Fitting a minibinder to the twitching motility protein PilT

How does a binder grip a helix that offers so little to hold? This site on PilT from Bacillota centres on a helical face of glycines, cysteine and serine, with aromatic and charged side chains around it. A partner has to cover that low relief while accommodating polar groups that are costly to take out of water.

The target sequence is: MIRLVAGDTGEGKTKDLIKMANDAIKTAKGHIVYLDGDSSHIYDLHHNIRYINVSEFPINDYKEFFGFMCGILSEDSDIEQIYVDGILRMVNLPIENSNTKELINKLKTVSDNQKVRFVISVNCDTTGLPVALKEYLVA

The starting design, an 89-residue minibinder, is: MELSIVEKLLIKYLSAKNSSKKEKYEYGFVYYVLKRLDFLNLDDSDSESALSGIEEELERLFKKYKNEDAKIFYKFAKRFIKILKKAYR

Predicted complex (target, then binder):
Amino acid sequence: MIRLVAGDTGEGKTKDLIKMANDAIKTAKGHIVYLDGDSSHIYDLHHNIRYINVSEFPINDYKEFFGFMCGILSEDSDIEQIYVDGILRMVNLPIENSNTKELINKLKTVSDNQKVRFVISVNCDTTGLPVALKEYLVA
Amino acid sequence: MELSIVEKLLIKYLSAKNSSKKEKYEYGFVYYVLKRLDFLNLDDSDSESALSGIEEELERLFKKYKNEDAKIFYKFAKRFIKILKKAYR
Repeated sequence: MIRLVAGDTGEGKTKDLIKMANDAIKTAKGHIVYLDGDSSHIYDLHHNIRYINVSEFPINDYKEFFGFMCGILSEDSDIEQIYVDGILRMVNLPIENSNTKELINKLKTVSDNQKVRFVISVNCDTTGLPVALKEYLVA
Repeated sequence: MELSIVEKLLIKYLSAKNSSKKEKYEYGFVYYVLKRLDFLNLDDSDSESALSGIEEELERLFKKYKNEDAKIFYKFAKRFIKILKKAYR
């Protein structure tokens, strides 16, 4: 399953993701990973959640980011949920780009194959979200 | 003969003093694979050939290095390639 959390900067997406991850770890049977673009939120998360600062890795495009996600899953087969805070900044793509759709579709394939839930925030108001991606919105 | 990049990474992994350092060399393997593939077009012949070459090298290394840590590295590397291939079916 993939869930998108959409909204403009300052609409509380990061706080929502942190709350969702902290709530999920209370009942999780597997591991939870939280990907962030910096280290500013590491102390807001439960200590059992694995925090990864993506900027520490030389990831330059969406294909490398996808491979990085596969690497994370290869290291720990017990991961059940991955939270991604600000995917568009990590891959330097606008929401309407066809490569953004390709990335989300590939992550959906991985989610289904590996039985991993993705919760992904995008810096985009709801009117700007492509129709193909609206099925993943948190209602 | 010169050691392959994969064997150099494995040797560094085996020599690492702690789990944090071992993890860095696992990510080194991930980056090596990503750089060779230029990535996500696994149905072209160059990408398929590169993956097959990496898989053959892993099989050779699994026969050469028998210790527990080498087995852990091998399992990680095989799982990574499997996850990649499955994503493109």

Every structure and binding outcome here is a prediction from a computed model, with nothing measured. Each mutant is made from and compared with the reference, the best design so far, and its substitutions carry forward only if it does better.

How does D38E+R79L alter the interaction with the target? Result: The predicted interaction is diminished. On binder helix 4, Leu79 still touches target Ser74 but cannot make arginine's hydrogen bond to its backbone. In a binder loop, Glu38 brings its negative charge near target Asp61. Either change could be responsible.

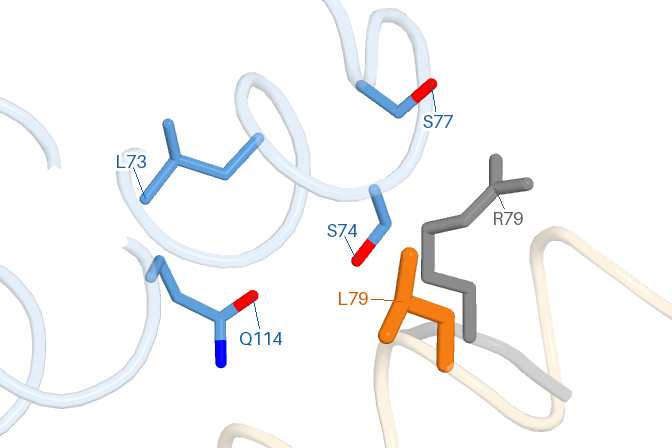
R79L near target Leu73, Ser74, Ser77 and Gln114, with the old side chain gray, the new one orange and target residues blue. Dashes in these pictures mark polar contacts in a single prediction; only those that persist from model to model count as bonds in the text.

Does F80H improve affinity? Result: No, predicted affinity drops. Phe80, on binder helix 4, lies against target Cys70 and Gly71. The mutant cannot be placed reliably, so its contacts are unknown, but a smaller, more polar ring may cover this patch poorly.

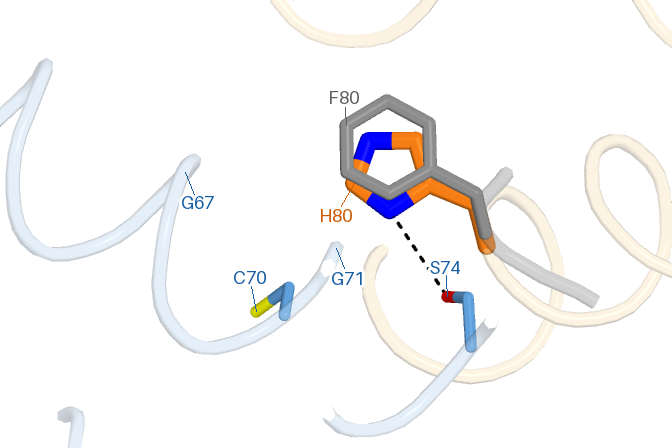
F80H with target Gly67, Cys70, Gly71 and Ser74.

Does F80W+I83L raise, lower or preserve binding? Result: It lowers predicted binding. Binder Ile83, a turn beyond Phe80, sits among target Cys70, Leu73, Ser74 and Gln114. Tryptophan may be too bulky here, but the mutant's placement is uncertain and the substitutions cannot be separated.

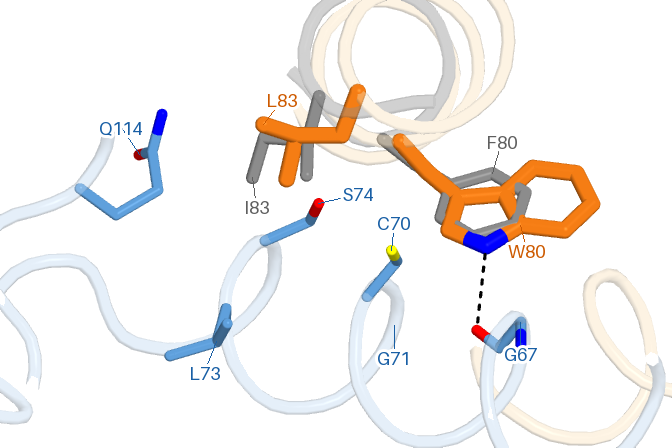
F80W+I83L with target Cys70, Gly71, Leu73, Ser74 and Gln114.

Is binding gained or reduced with E23K+A87V? Result: Gained, as modelled. On binder helix 2, Glu23 pairs with target Arg50 but sits near the like charge of Glu75. Lys23 reverses this, forming a salt bridge to Glu75 while lying near Arg50. On helix 4, Val87 keeps alanine's contact with target Phe66 and adds Lys106, as binder Tyr88 loses both. Either substitution may help, and both enter the reference.

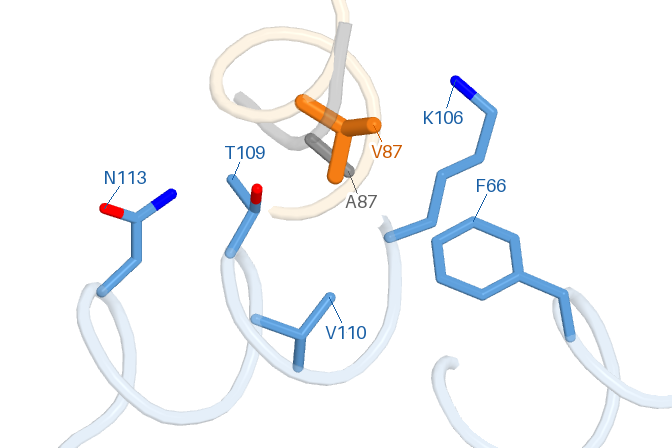
A87V with target Phe66, Lys106 and Val110.

What is the binding outcome of F80Y? Result: Predicted binding is about unchanged. Binder Tyr80 keeps the ring against target Cys70 and Gly71 and adds a hydrogen bond to the Gly67 backbone. That bond may only repay the cost of burying a hydroxyl.

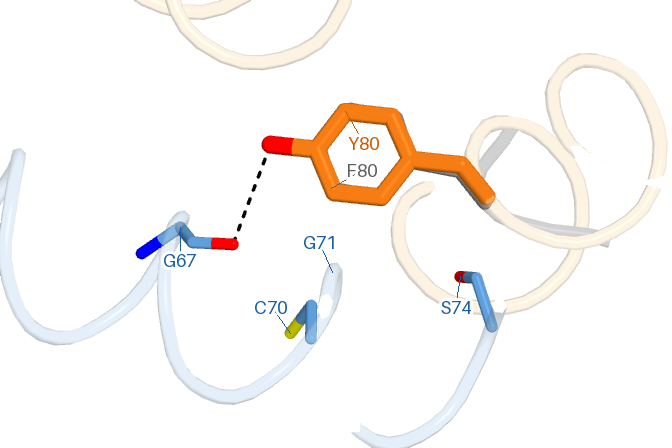
F80Y with target Gly67, Cys70, Gly71 and Ser74.

Does R79H+L84W retain, exceed or fall short of the reference's binding? Result: It is predicted to fall far short. In the reference, binder Arg79 hydrogen-bonds to target Gln114 and the Leu73 backbone, while Leu84, also on helix 4, only grazes target Phe66 and Cys70. The mutant yields no dependable arrangement, so lost hydrogen bonds and crowding by tryptophan are only possible explanations.

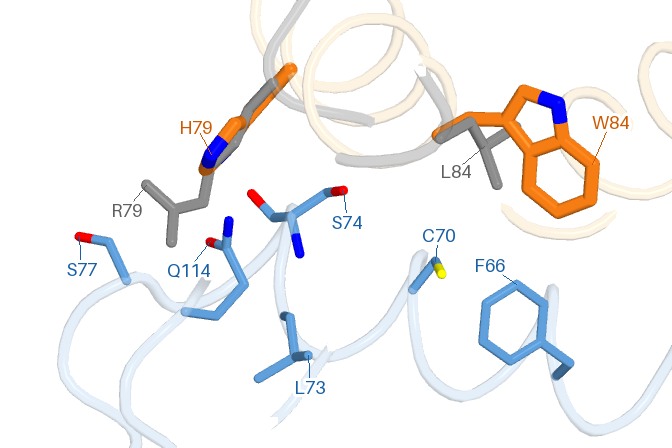
R79H+L84W with target Phe66, Cys70, Leu73 and Gln114.

How does E26F+K78N alter the interaction? Result: The modelled interaction is enhanced. On binder helix 2, Glu26 sits near target Glu75, whereas Phe26 rests against both Gly71 and Glu75. Trading repulsion for surface coverage is a plausible gain. Binder position 78, on helix 4, has no lasting target contact either way, though its contribution cannot be excluded. Both substitutions carry forward.

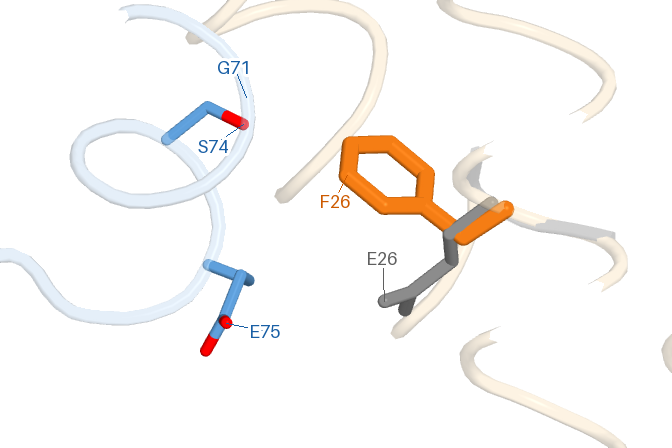
E26F with target Gly71, Ser74 and Glu75.

Does K35L+D38F improve affinity? Result: No, computed affinity drops. Binder Lys35, on helix 2, and Asp38 form salt bridges with target Glu64 and Lys63, respectively. Leu35 loses steady contact, and Phe38 leans on Lys63 without pairing its charge. This charged edge seems to prefer complementary charges to hydrophobic groups.

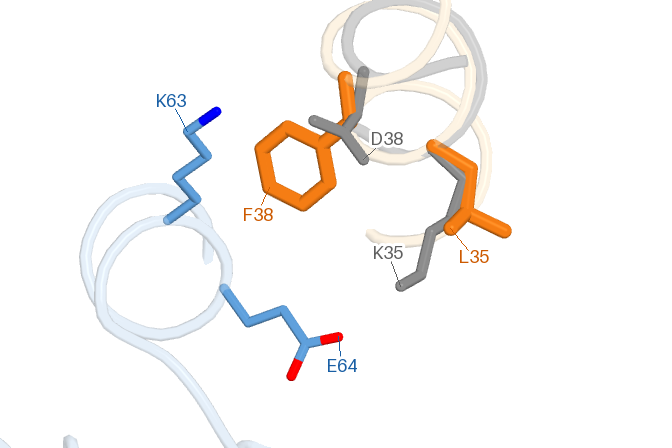
K35L+D38F with target Lys63 and Glu64.

Does K86G raise, lower or preserve binding? Result: It roughly preserves predicted binding. Near the end of binder helix 4, Lys86 rests against target Asn113. Glycine makes a backbone hydrogen bond to that residue instead, suggesting the side chain is dispensable.

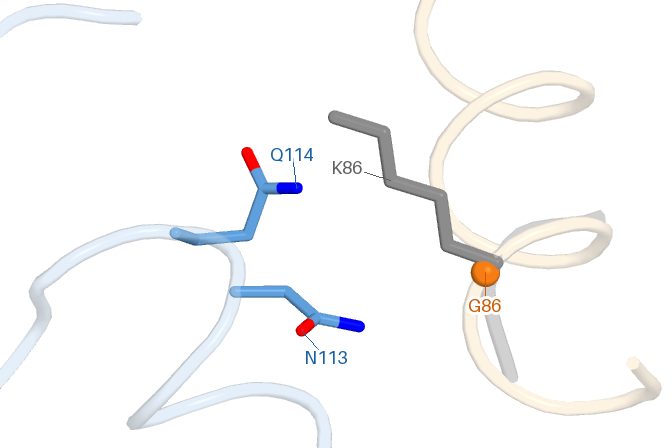
K86G with target Asn113 and Gln114.

Is binding gained or reduced with L34M? Result: A gain is predicted. Both side chains, on binder helix 2, cover target Gly67. With methionine, binder Val30 and Phe80 also reach Gly67, and binder Tyr27 meets target Glu75. A flexible, unbranched chain may let the helices settle closer over the glycine. Met34 joins the reference.

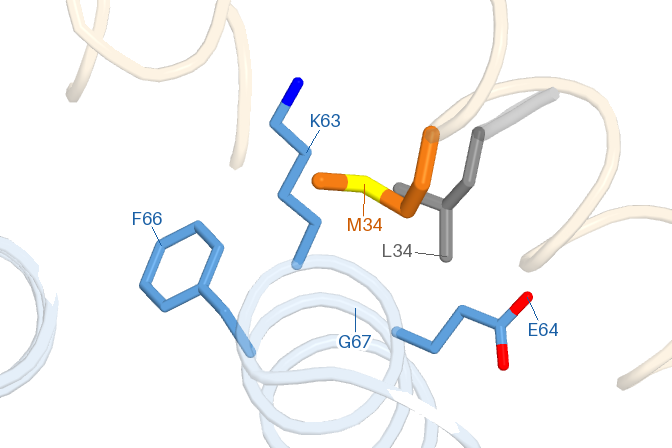
L34M with target Lys63, Glu64, Phe66 and Gly67.

What is the binding outcome of L40V+I83L? Result: Modelled binding is essentially unchanged. In the binder loop, the shorter Val40 loses contact with target Glu102. Binder Leu83 keeps target Cys70, Leu73 and Gln114, exchanging Ser74 for Val110. Leucine's apparent fit hints that tryptophan is the trouble in F80W+I83L.

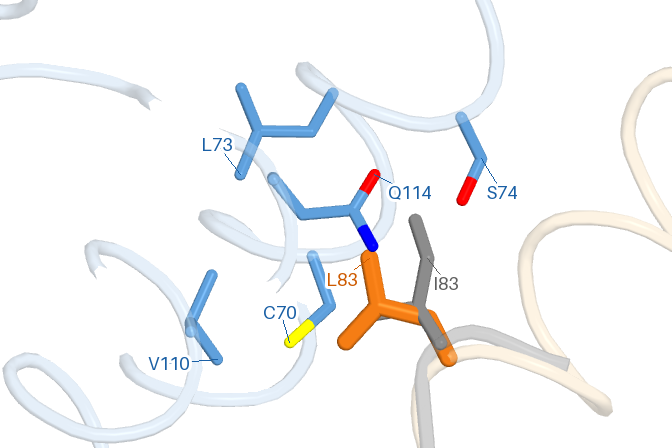
I83L with target Cys70, Leu73, Ser74, Val110 and Gln114.

Does F76L retain, exceed or fall short of the reference's binding? Result: It is expected to retain it. On binder helix 4, leucine lies against target Glu75 as phenylalanine does, so an aromatic ring appears unnecessary. Contacts elsewhere shift without a clear net effect.

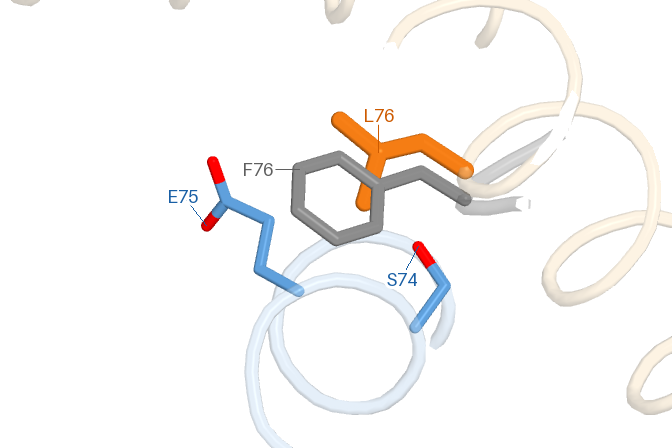
F76L with target Ser74 and Glu75.

How does K23S+Y74I alter the interaction? Result: It leaves the predicted interaction much the same. Binder Ser23 gives up the salt bridge to target Glu75 but also removes a positive charge near Arg50, and these effects may cancel. Binder position 74, on helix 4, makes no persistent target contact before or after.

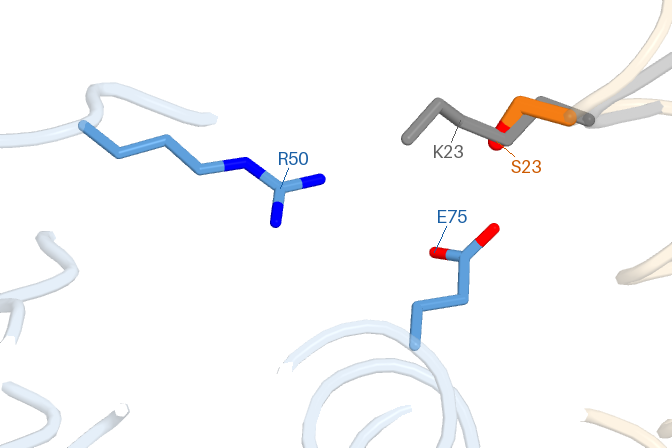
K23S with target Arg50 and Glu75.

Does K86G improve affinity now that the reference carries Met34? Result: No, predicted affinity is steady. The binder again trades lysine's contact with target Asn113 for a backbone hydrogen bond.

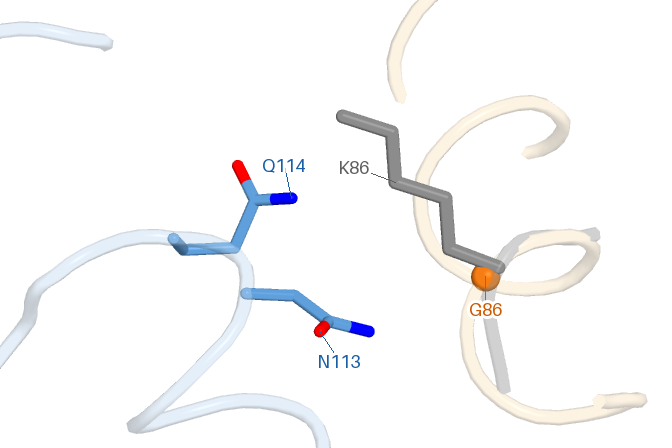
K86G beside target Asn113 and Gln114.

Does N18T+F76R raise, lower or preserve binding? Result: It preserves computed binding. Binder Arg76 takes over phenylalanine's contact with target Glu75, but no salt bridge appears despite the opposite charges. Neither residue at binder loop position 18 engages the target consistently.

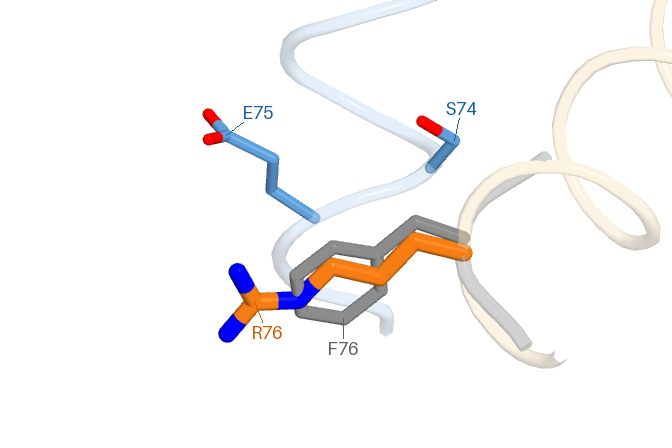
F76R with target Ser74 and Glu75.

Is binding gained or reduced with I83F? Result: Predicted binding is greatly reduced. Binder Phe83 meets the same target residues as isoleucine, so these contacts alone do not explain the loss. Elsewhere, binder Tyr27 shifts a hydrogen bond from the target's Ile72 backbone to Arg50, and binder Asp38 approaches target Asp61. The larger ring may force the binder to sit differently.

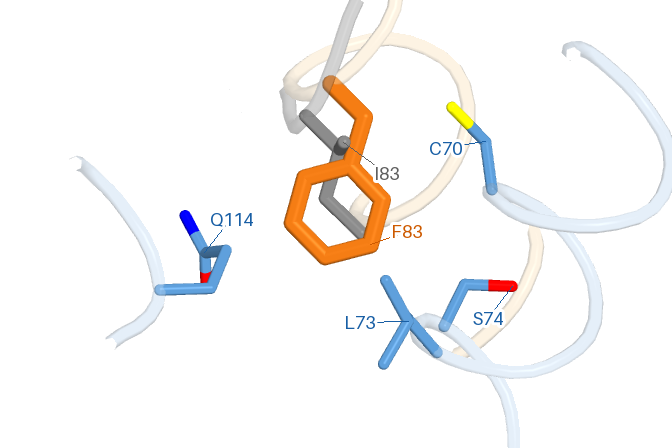
I83F with target Cys70, Leu73, Ser74 and Gln114.

Does Y31S retain, exceed or fall short of the reference's binding? Result: It retains it, as modelled. On binder helix 2, Tyr31 lies against target Pro58 and Glu64. Serine keeps the Glu64 contact and hydrogen-bonds to the Pro58 backbone, perhaps compensating for the missing ring.

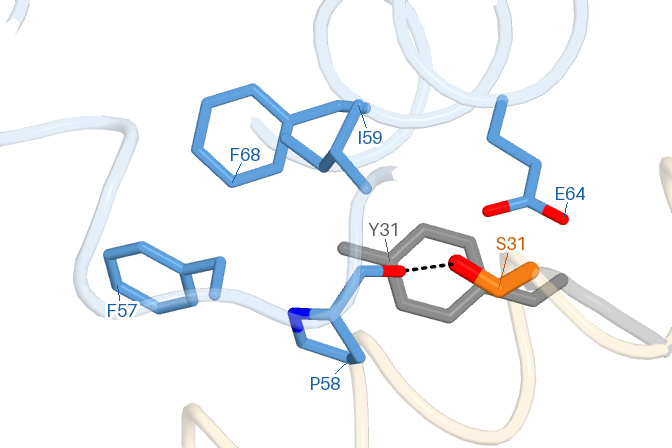
Y31S with target Phe57, Pro58 and Glu64.

The best design overall carries E23K+E26F+L34M+K78N+A87V. It is predicted to bind far better than the start, with a confidently modelled interface.

Its sequence is: MELSIVEKLLIKYLSAKNSSKKKKYFYGFVYYVMKRLDFLNLDDSDSESALSGIEEELERLFKKYKNEDAKIFYKFANRFIKILKKVYR

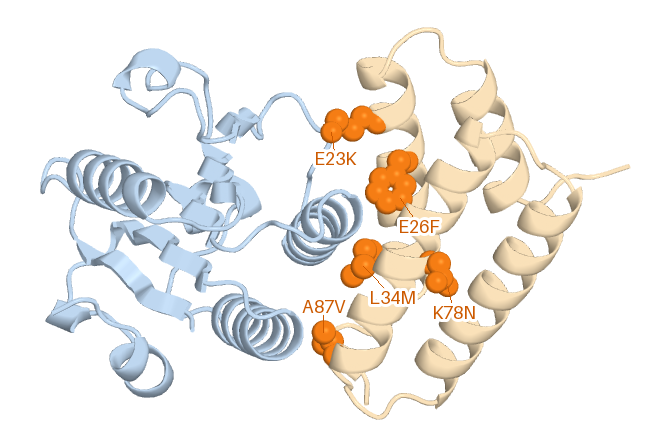
The whole final complex, with the target pale blue, the binder pale orange and side chains that differ from the start as orange spheres.

What does this target want from a binder? The predictions favor close hydrophobic cover over target Gly67, Cys70 and Gly71, supplied by binder helices 2 and 4. That means methionine at binder position 34, phenylalanine or tyrosine at 80, and an aliphatic side chain such as isoleucine at 83. Binder Phe26 and Val87 fit this picture, although each arrives with a second substitution. Binder Tyr27 and Phe39 also make broad contacts, but alternatives to them are untested.

Around that core, the predictions favor keeping binder Lys35 and Asp38 for charge pairing and Arg79 for hydrogen bonding, and keeping acidic residues away from target Glu75, all inferred from paired substitutions. Binder positions 31, 76 and 86 tolerate the changes tried, and 23 appears to accept lysine or serine. The models disfavor histidine at 80, F80W+I83L and, most strongly, phenylalanine at 83 and R79H+L84W.